The starting design is a 129-residue nanobody set against a domain of human FDXACB1 (ferredoxin-fold anticodon-binding domain-containing protein 1). Every structure and binding outcome here comes from computational prediction of the complex, with nothing measured.

Target sequence: LYPPCYVHDVSFWIDQKKGFDELEFHTVARAVSQDTIISIQFLSRFQHPKTQQVSLCYRLTYQTCDKALTQQQVASMQSQFRKEIQQHLYVIPR

Starting nanobody: QVQLQESGGGLVQPGGSLRLSCAASGFTFSSYAMYWVRQAPEKGLEWVSTISNGGSITYYADSVKGRFTVSRDNAKNTLYLQMNSLKPEDAAQYYCARLIYTYTYTGSVQTVTWSYQYRGQGTQVTVSS

Here is the predicted structure of the unmutated complex.
Amino acid sequence: LYPPCYVHDVSFWIDQKKGFDELEFHTVARAVSQDTIISIQFLSRFQHPKTQQVSLCYRLTYQTCDKALTQQQVASMQSQFRKEIQQHLYVIPR
Amino acid sequence: QVQLQESGGGLVQPGGSLRLSCAASGFTFSSYAMYWVRQAPEKGLEWVSTISNGGSITYYADSVKGRFTVSRDNAKNTLYLQMNSLKPEDAAQYYCARLIYTYTYTGSVQTVTWSYQYRGQGTQVTVSS
């Protein structure tokens, strides 16, 4: 028995003056996904050579045996997550 | 040493209310987001609610949204869960929890996983018909 696993990446520019609260990022991801995210991977950090803006890229893995997750549900959770991090973490999604 | 102690459970009729409390010690409570999770017989842990370290951001499982309210008093190192309109499916052992994060590296990629290992003994909520 192998429940489906969904993988989505998110990348965003951070507000260097306010800083990036990675623990709050994890908290928002878990909450918006109704605790169906099982891991979060930090993939990369990019600093734009001219503007010095910093972007981060993370990979979210959704999986659960207790709920019937569909691709459409996960896409909706990912969309909401992008909105929530912009609001709470002051990031600009890419 | 991290210590969490839940209280306030009991037997209640459907539609009734209970207020759970969780006393925290052994860590800087105000620095951590806190969680309520529950476990019914023959089931795994089910996430119920999350509250940010400052208390201003709260989240709820869809199954309890509108009925449960999480709050915290950082001066008293106490986490609360107000449970209204209780249903038989809410019967469970309720735990307050602080997460343990696990970080592993494969090359430059950092993977984070977590568990609810920091939790107390729990408090039983029973909803009679």

Numbering runs sequentially along each chain and follows no antibody scheme. The nanobody's CDR3 lies along a target strand, with Gln110 and Val112 pairing backbone to backbone with target Phe42 and Ile40. In the same loop, Trp114 rests on target Arg30 and the stretch from Ile37 to Ile40, while Leu99 and Tyr116 also meet that arginine. From CDR2, Tyr59 reaches the target's helices at Ala31 and Glu84, and framework residues Trp47, Tyr60 and Asp62 gather around target Gln34. Each step alters the nanobody that is the running best, initially this one.

Step 1 puts phenylalanine in place of Thr113 in CDR3, and the predicted binding outcome, compared with the running best, is a large loss. The threonine sits against Ser39 on the target strand. With phenylalanine, the model cannot place the nanobody reliably, so there are no new contacts to read. A bulky, nonpolar ring may be a poor neighbor for that small polar residue.

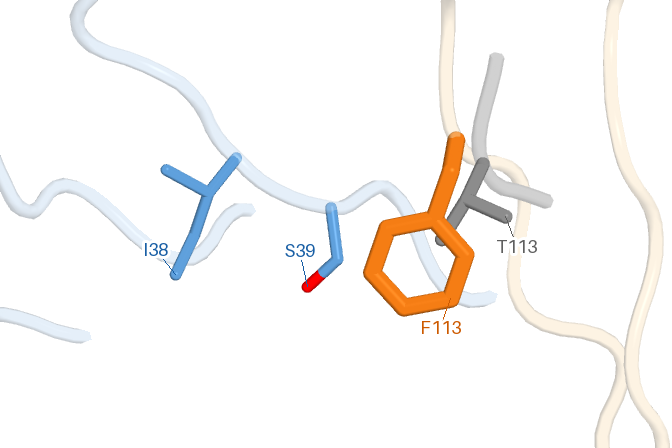
Phenylalanine in place of Thr113, with the old side chain gray, the new one orange, and target Ile38 and Ser39 blue. These views use one predicted model apiece and draw its polar contacts as dashes; the text counts only contacts that most of the models share.

Step 2 is asparagine in place of Tyr35 in CDR1, and what it does to predicted binding is reduce it sharply. The tyrosine only grazes target Thr27 and Arg30, yet the variant has no trustworthy docked arrangement. Such light contacts do not explain the loss, though the ring could be supporting nearby parts of the nanobody.

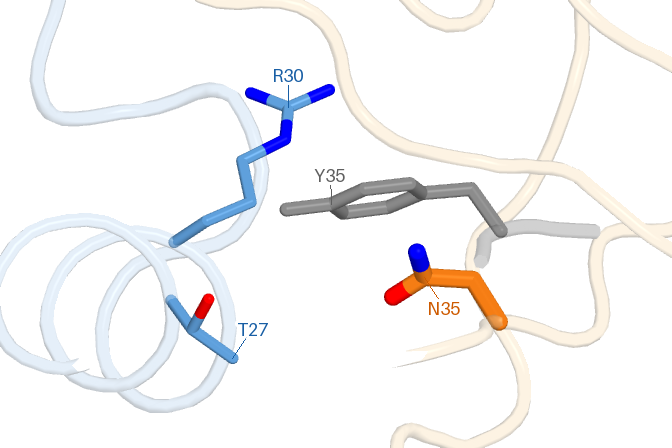
Asparagine in place of Tyr35, near target Thr27 and Arg30.

In step 3, glutamine in place of Leu99 in CDR3 shifts modelled binding very unfavorably. Leucine lies against target Arg30, whereas glutamine hardly reaches it. New contacts appear elsewhere, including a hydrogen bond from nanobody Ser52 to target Glu24, but the framework gives ground: Trp47 leaves target Ala31 and Asp35, and Tyr60 loses its backbone hydrogen bond to target Gln34. This suggests that the nanobody settles differently on the surface.

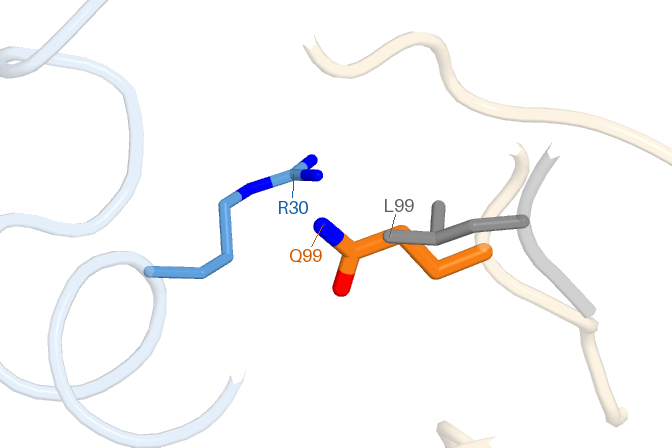
Glutamine in place of Leu99, beside target Arg30.

Step 4 tries phenylalanine in place of Tyr59 in CDR2, and the computed result for target engagement is a steep drop. Tyrosine leans on target Ala31 and hydrogen bonds to target Glu84. Phenylalanine lacks only the hydroxyl, and no dependable complex emerges with it. The natural inference is that the bond to the glutamate helps anchor this side of the interface.

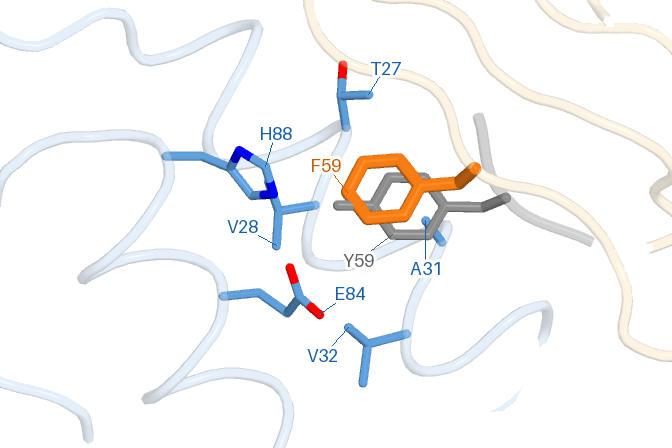
Phenylalanine in place of Tyr59, among target residues including Ala31, Val32, Glu84 and His88.

For step 5, the model suggests that asparagine in place of Gln110 in CDR3 leaves affinity far lower than before. The backbone pairing with target Phe42 survives, but on either side nanobody Val109 loses target Leu43 and nanobody Thr111 loses target Gln41. Nanobody Tyr35 and Tyr59 pick up contacts without making up the difference. Shortening the side chain by one methylene appears to disturb how the loop lies along the strand.

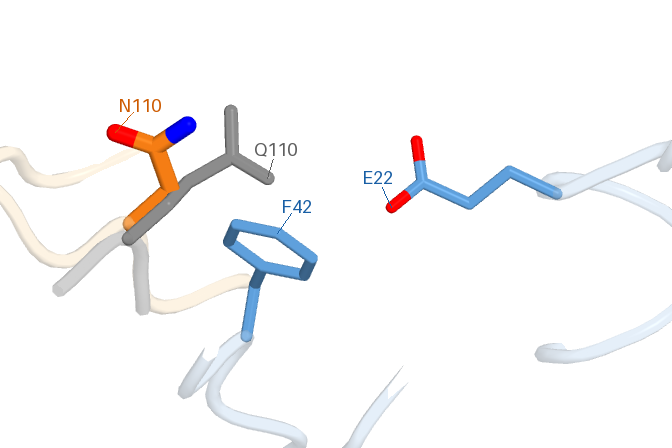
Asparagine in place of Gln110, with target Glu22 and Phe42.

Step 6 puts aspartate in place of Leu99, and the predicted binding outcome against the running best is a gain. Aspartate stays in contact with target Arg30 and adds a salt bridge, while nanobody Tyr35 and Tyr101 both gain hydrogen bonds to the same arginine. Since neutral glutamine fares badly here, the benefit probably comes from a well-placed negative charge more than from polarity in general. Asp99 is carried forward.

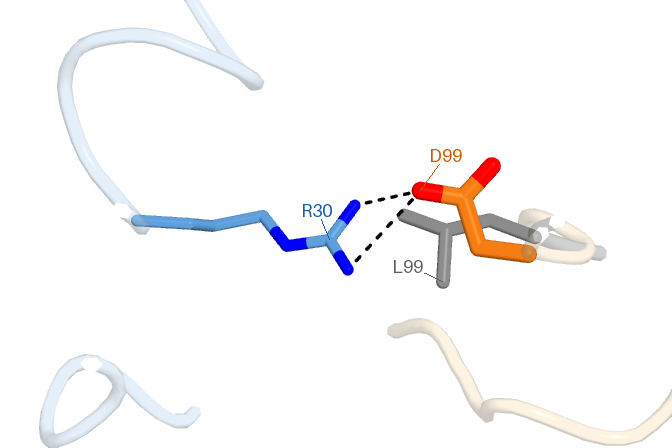
Aspartate in place of Leu99, beside target Arg30.

Step 7 is alanine in place of Val112 in CDR3, and its effect on modelled binding is to improve it. The backbone hydrogen bond with target Ile40 remains, while valine's contact with target His26 disappears. The contacts alone do not account for the gain, but a smaller side chain may let the loop sit more comfortably between the target's helix and strand. Ala112 joins the running best.

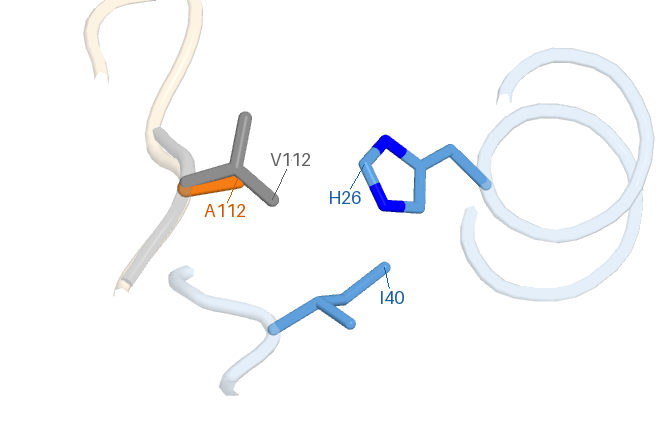
Alanine in place of Val112, with target His26 and Ile40.

In step 8, glutamine in place of Tyr101 and histidine in place of Gln110, both in CDR3, together shift predicted binding strongly for the worse. In the running best, Tyr101 covers target Leu23 and His26 and hydrogen bonds to target Arg30, while Gln110 pairs with the backbone of target Phe42. The variant's placement is too uncertain to interpret. Losing the tyrosine's contacts is a plausible cause, but the two replacements cannot be judged separately, and neither is kept.

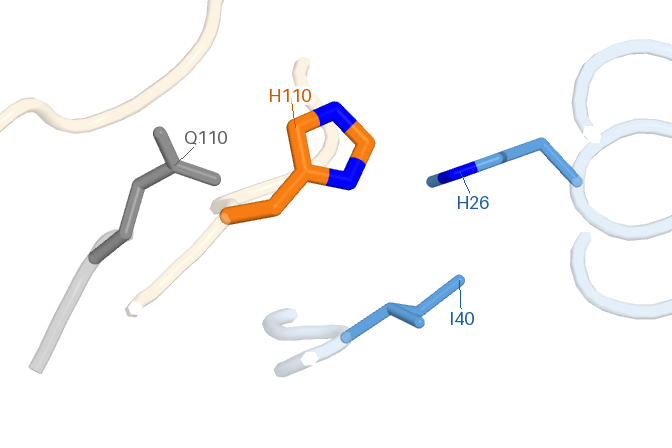
Histidine in place of Gln110, with the previous nanobody overlaid on the new pose and target His26 and Ile40 drawn.

Step 9 tries isoleucine in place of Thr113, and the expected result for target engagement is a large loss. Where threonine rests on target Ser39, isoleucine yields no credible binding arrangement. It keeps threonine's branched shape but, like phenylalanine, is larger and has no hydroxyl. The position may need small size, polarity or both.

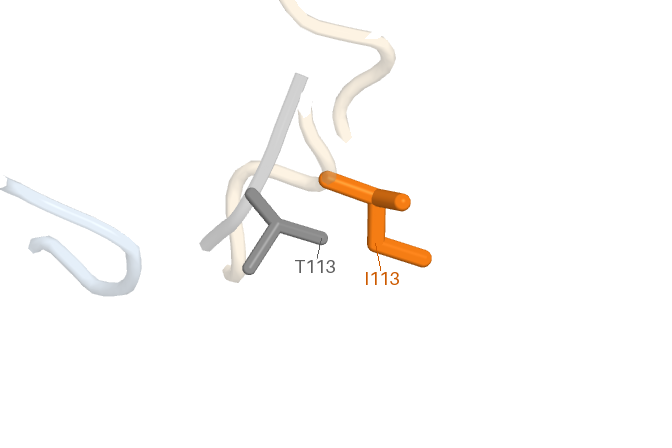
Isoleucine in place of Thr113, with the previous nanobody overlaid on the new pose and no target residue near enough to draw.

For step 10, the model suggests that histidine in place of Tyr103 in CDR3 leaves affinity much lower. The tyrosine merely brushes target Leu23 and His26, yet with histidine the nanobody finds no well-defined position on the target. The contacts offer no explanation for an effect this large.

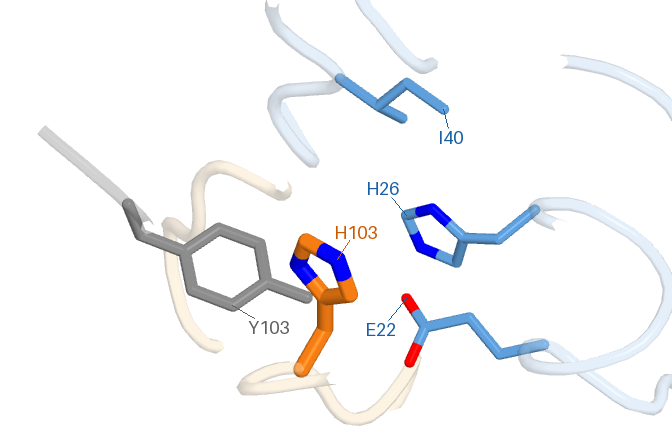
Histidine in place of Tyr103, with the previous nanobody overlaid on the new pose and target Glu22, His26 and Ile40 drawn.

Step 11 combines asparagine in place of Ser52 in CDR2 with arginine in place of Gln110, and the predicted binding outcome is a gain over the running best. Ser52 has no consistent target partner, and Asn52 only skims target Glu24. Arg110 keeps the backbone pairing with target Phe42, now also lies against that residue, and forms a salt bridge with target Glu22. A long, positive side chain suits an aromatic surface with an acid nearby, although neither replacement is tested alone and the credit belongs to the pair. Both are carried forward.

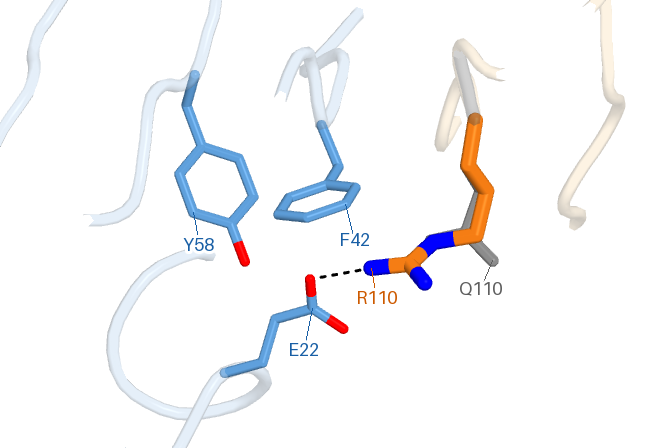
Arginine in place of Gln110, with target Glu22, Phe42 and Tyr58.

Step 12 is asparagine in place of Thr111 in CDR3, and it does essentially nothing to computed binding. Both side chains sit against target Gln41, but only threonine hydrogen bonds to it. That bond therefore looks dispensable as long as the contact remains. The running best keeps Thr111.

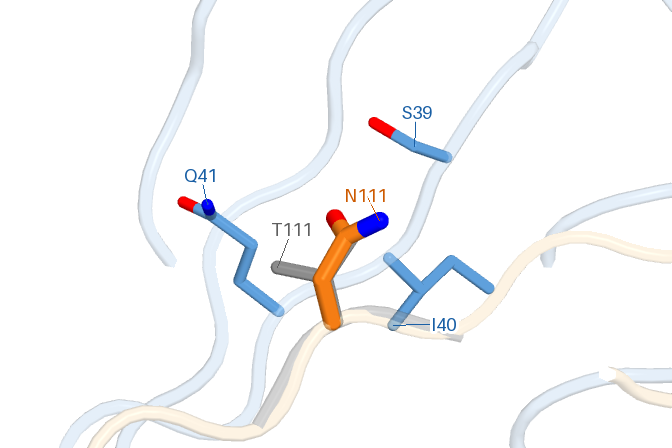
Asparagine in place of Thr111, along target Ser39, Ile40 and Gln41.

In step 13, asparagine in place of Tyr103 leaves predicted binding about where it was. The tyrosine's faint contacts with target Glu22, Leu23 and His26 vanish, while nanobody Asn52 gains a hydrogen bond to target Glu24 and nanobody Tyr59 meets target Val28. The ring seems unnecessary here, despite the earlier histidine result. That replacement was made before Asn52 and Arg110 were present, so either the side chain or the background could explain the difference. Tyr103 stays.

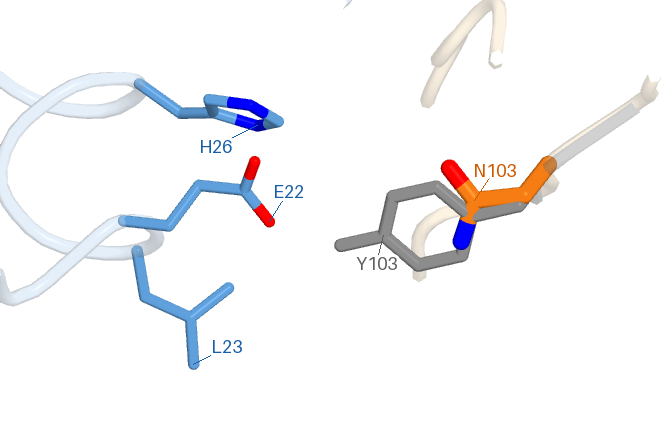
Asparagine in place of Tyr103, near target Glu22, Leu23 and His26.

Step 14 pairs isoleucine in place of Asn52 with tyrosine in place of Trp114 in CDR3, and the modelled result for target engagement is no real change. Ile52 gives up the marginal contact with target Glu24. Tyr114 keeps target Arg30 but trades tryptophan's broad coverage of target Ile37 to Ile40 for contact with target Asp35 and hydrogen bonds to that aspartate and the Ile37 backbone. Nanobody Tyr59 also shifts its packing from target Val32 and Glu84 to Val28. Polar bonds may offset the lost surface, though the two replacements could also mask each other. Neither is kept.

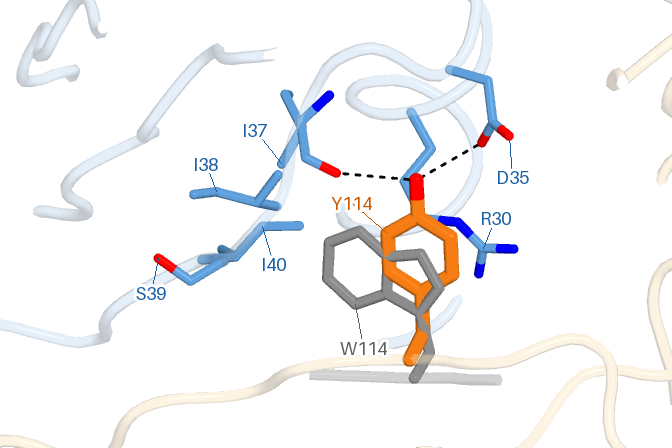
Tyrosine in place of Trp114, with target Arg30, Asp35 and Ile37 through Ile40.

The best design overall is the one from step 11, carrying Asn52, Asp99, Arg110 and Ala112. In predicted binding it ranks far above the start.

Its sequence: QVQLQESGGGLVQPGGSLRLSCAASGFTFSSYAMYWVRQAPEKGLEWVSTINNGGSITYYADSVKGRFTVSRDNAKNTLYLQMNSLKPEDAAQYYCARDIYTYTYTGSVRTATWSYQYRGQGTQVTVSS

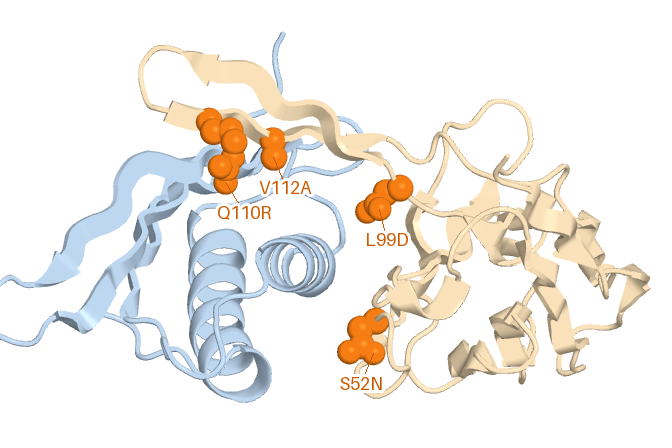
The whole final complex, with the target pale blue, the nanobody pale orange, and side chains that differ from the start as orange spheres.

Against this target, the predictions favor a binder that pairs its CDR3 backbone with target Ile40 and Phe42 and complements the charges nearby. Target Arg30 is best served by aspartate at nanobody position 99, surrounded by hydrogen bonds from Tyr35, Tyr101 and Tyr116. Arginine at nanobody position 110 reaches target Glu22 and is favored together with Asn52. Along the strand, the nanobody does better with a small alanine at 112 and with threonine kept at 113. An aromatic residue at 114 also covers target Arg30, while Tyr59 offers its hydroxyl to target Glu84 and the framework holds target Gln34.

The predictions tolerate asparagine at nanobody position 103 or 111 in the best design. They disfavor larger hydrophobic residues at 113, glutamine at 99, asparagine at 35 or 110, removal of the Tyr59 hydroxyl and, in the background tested, histidine at 103.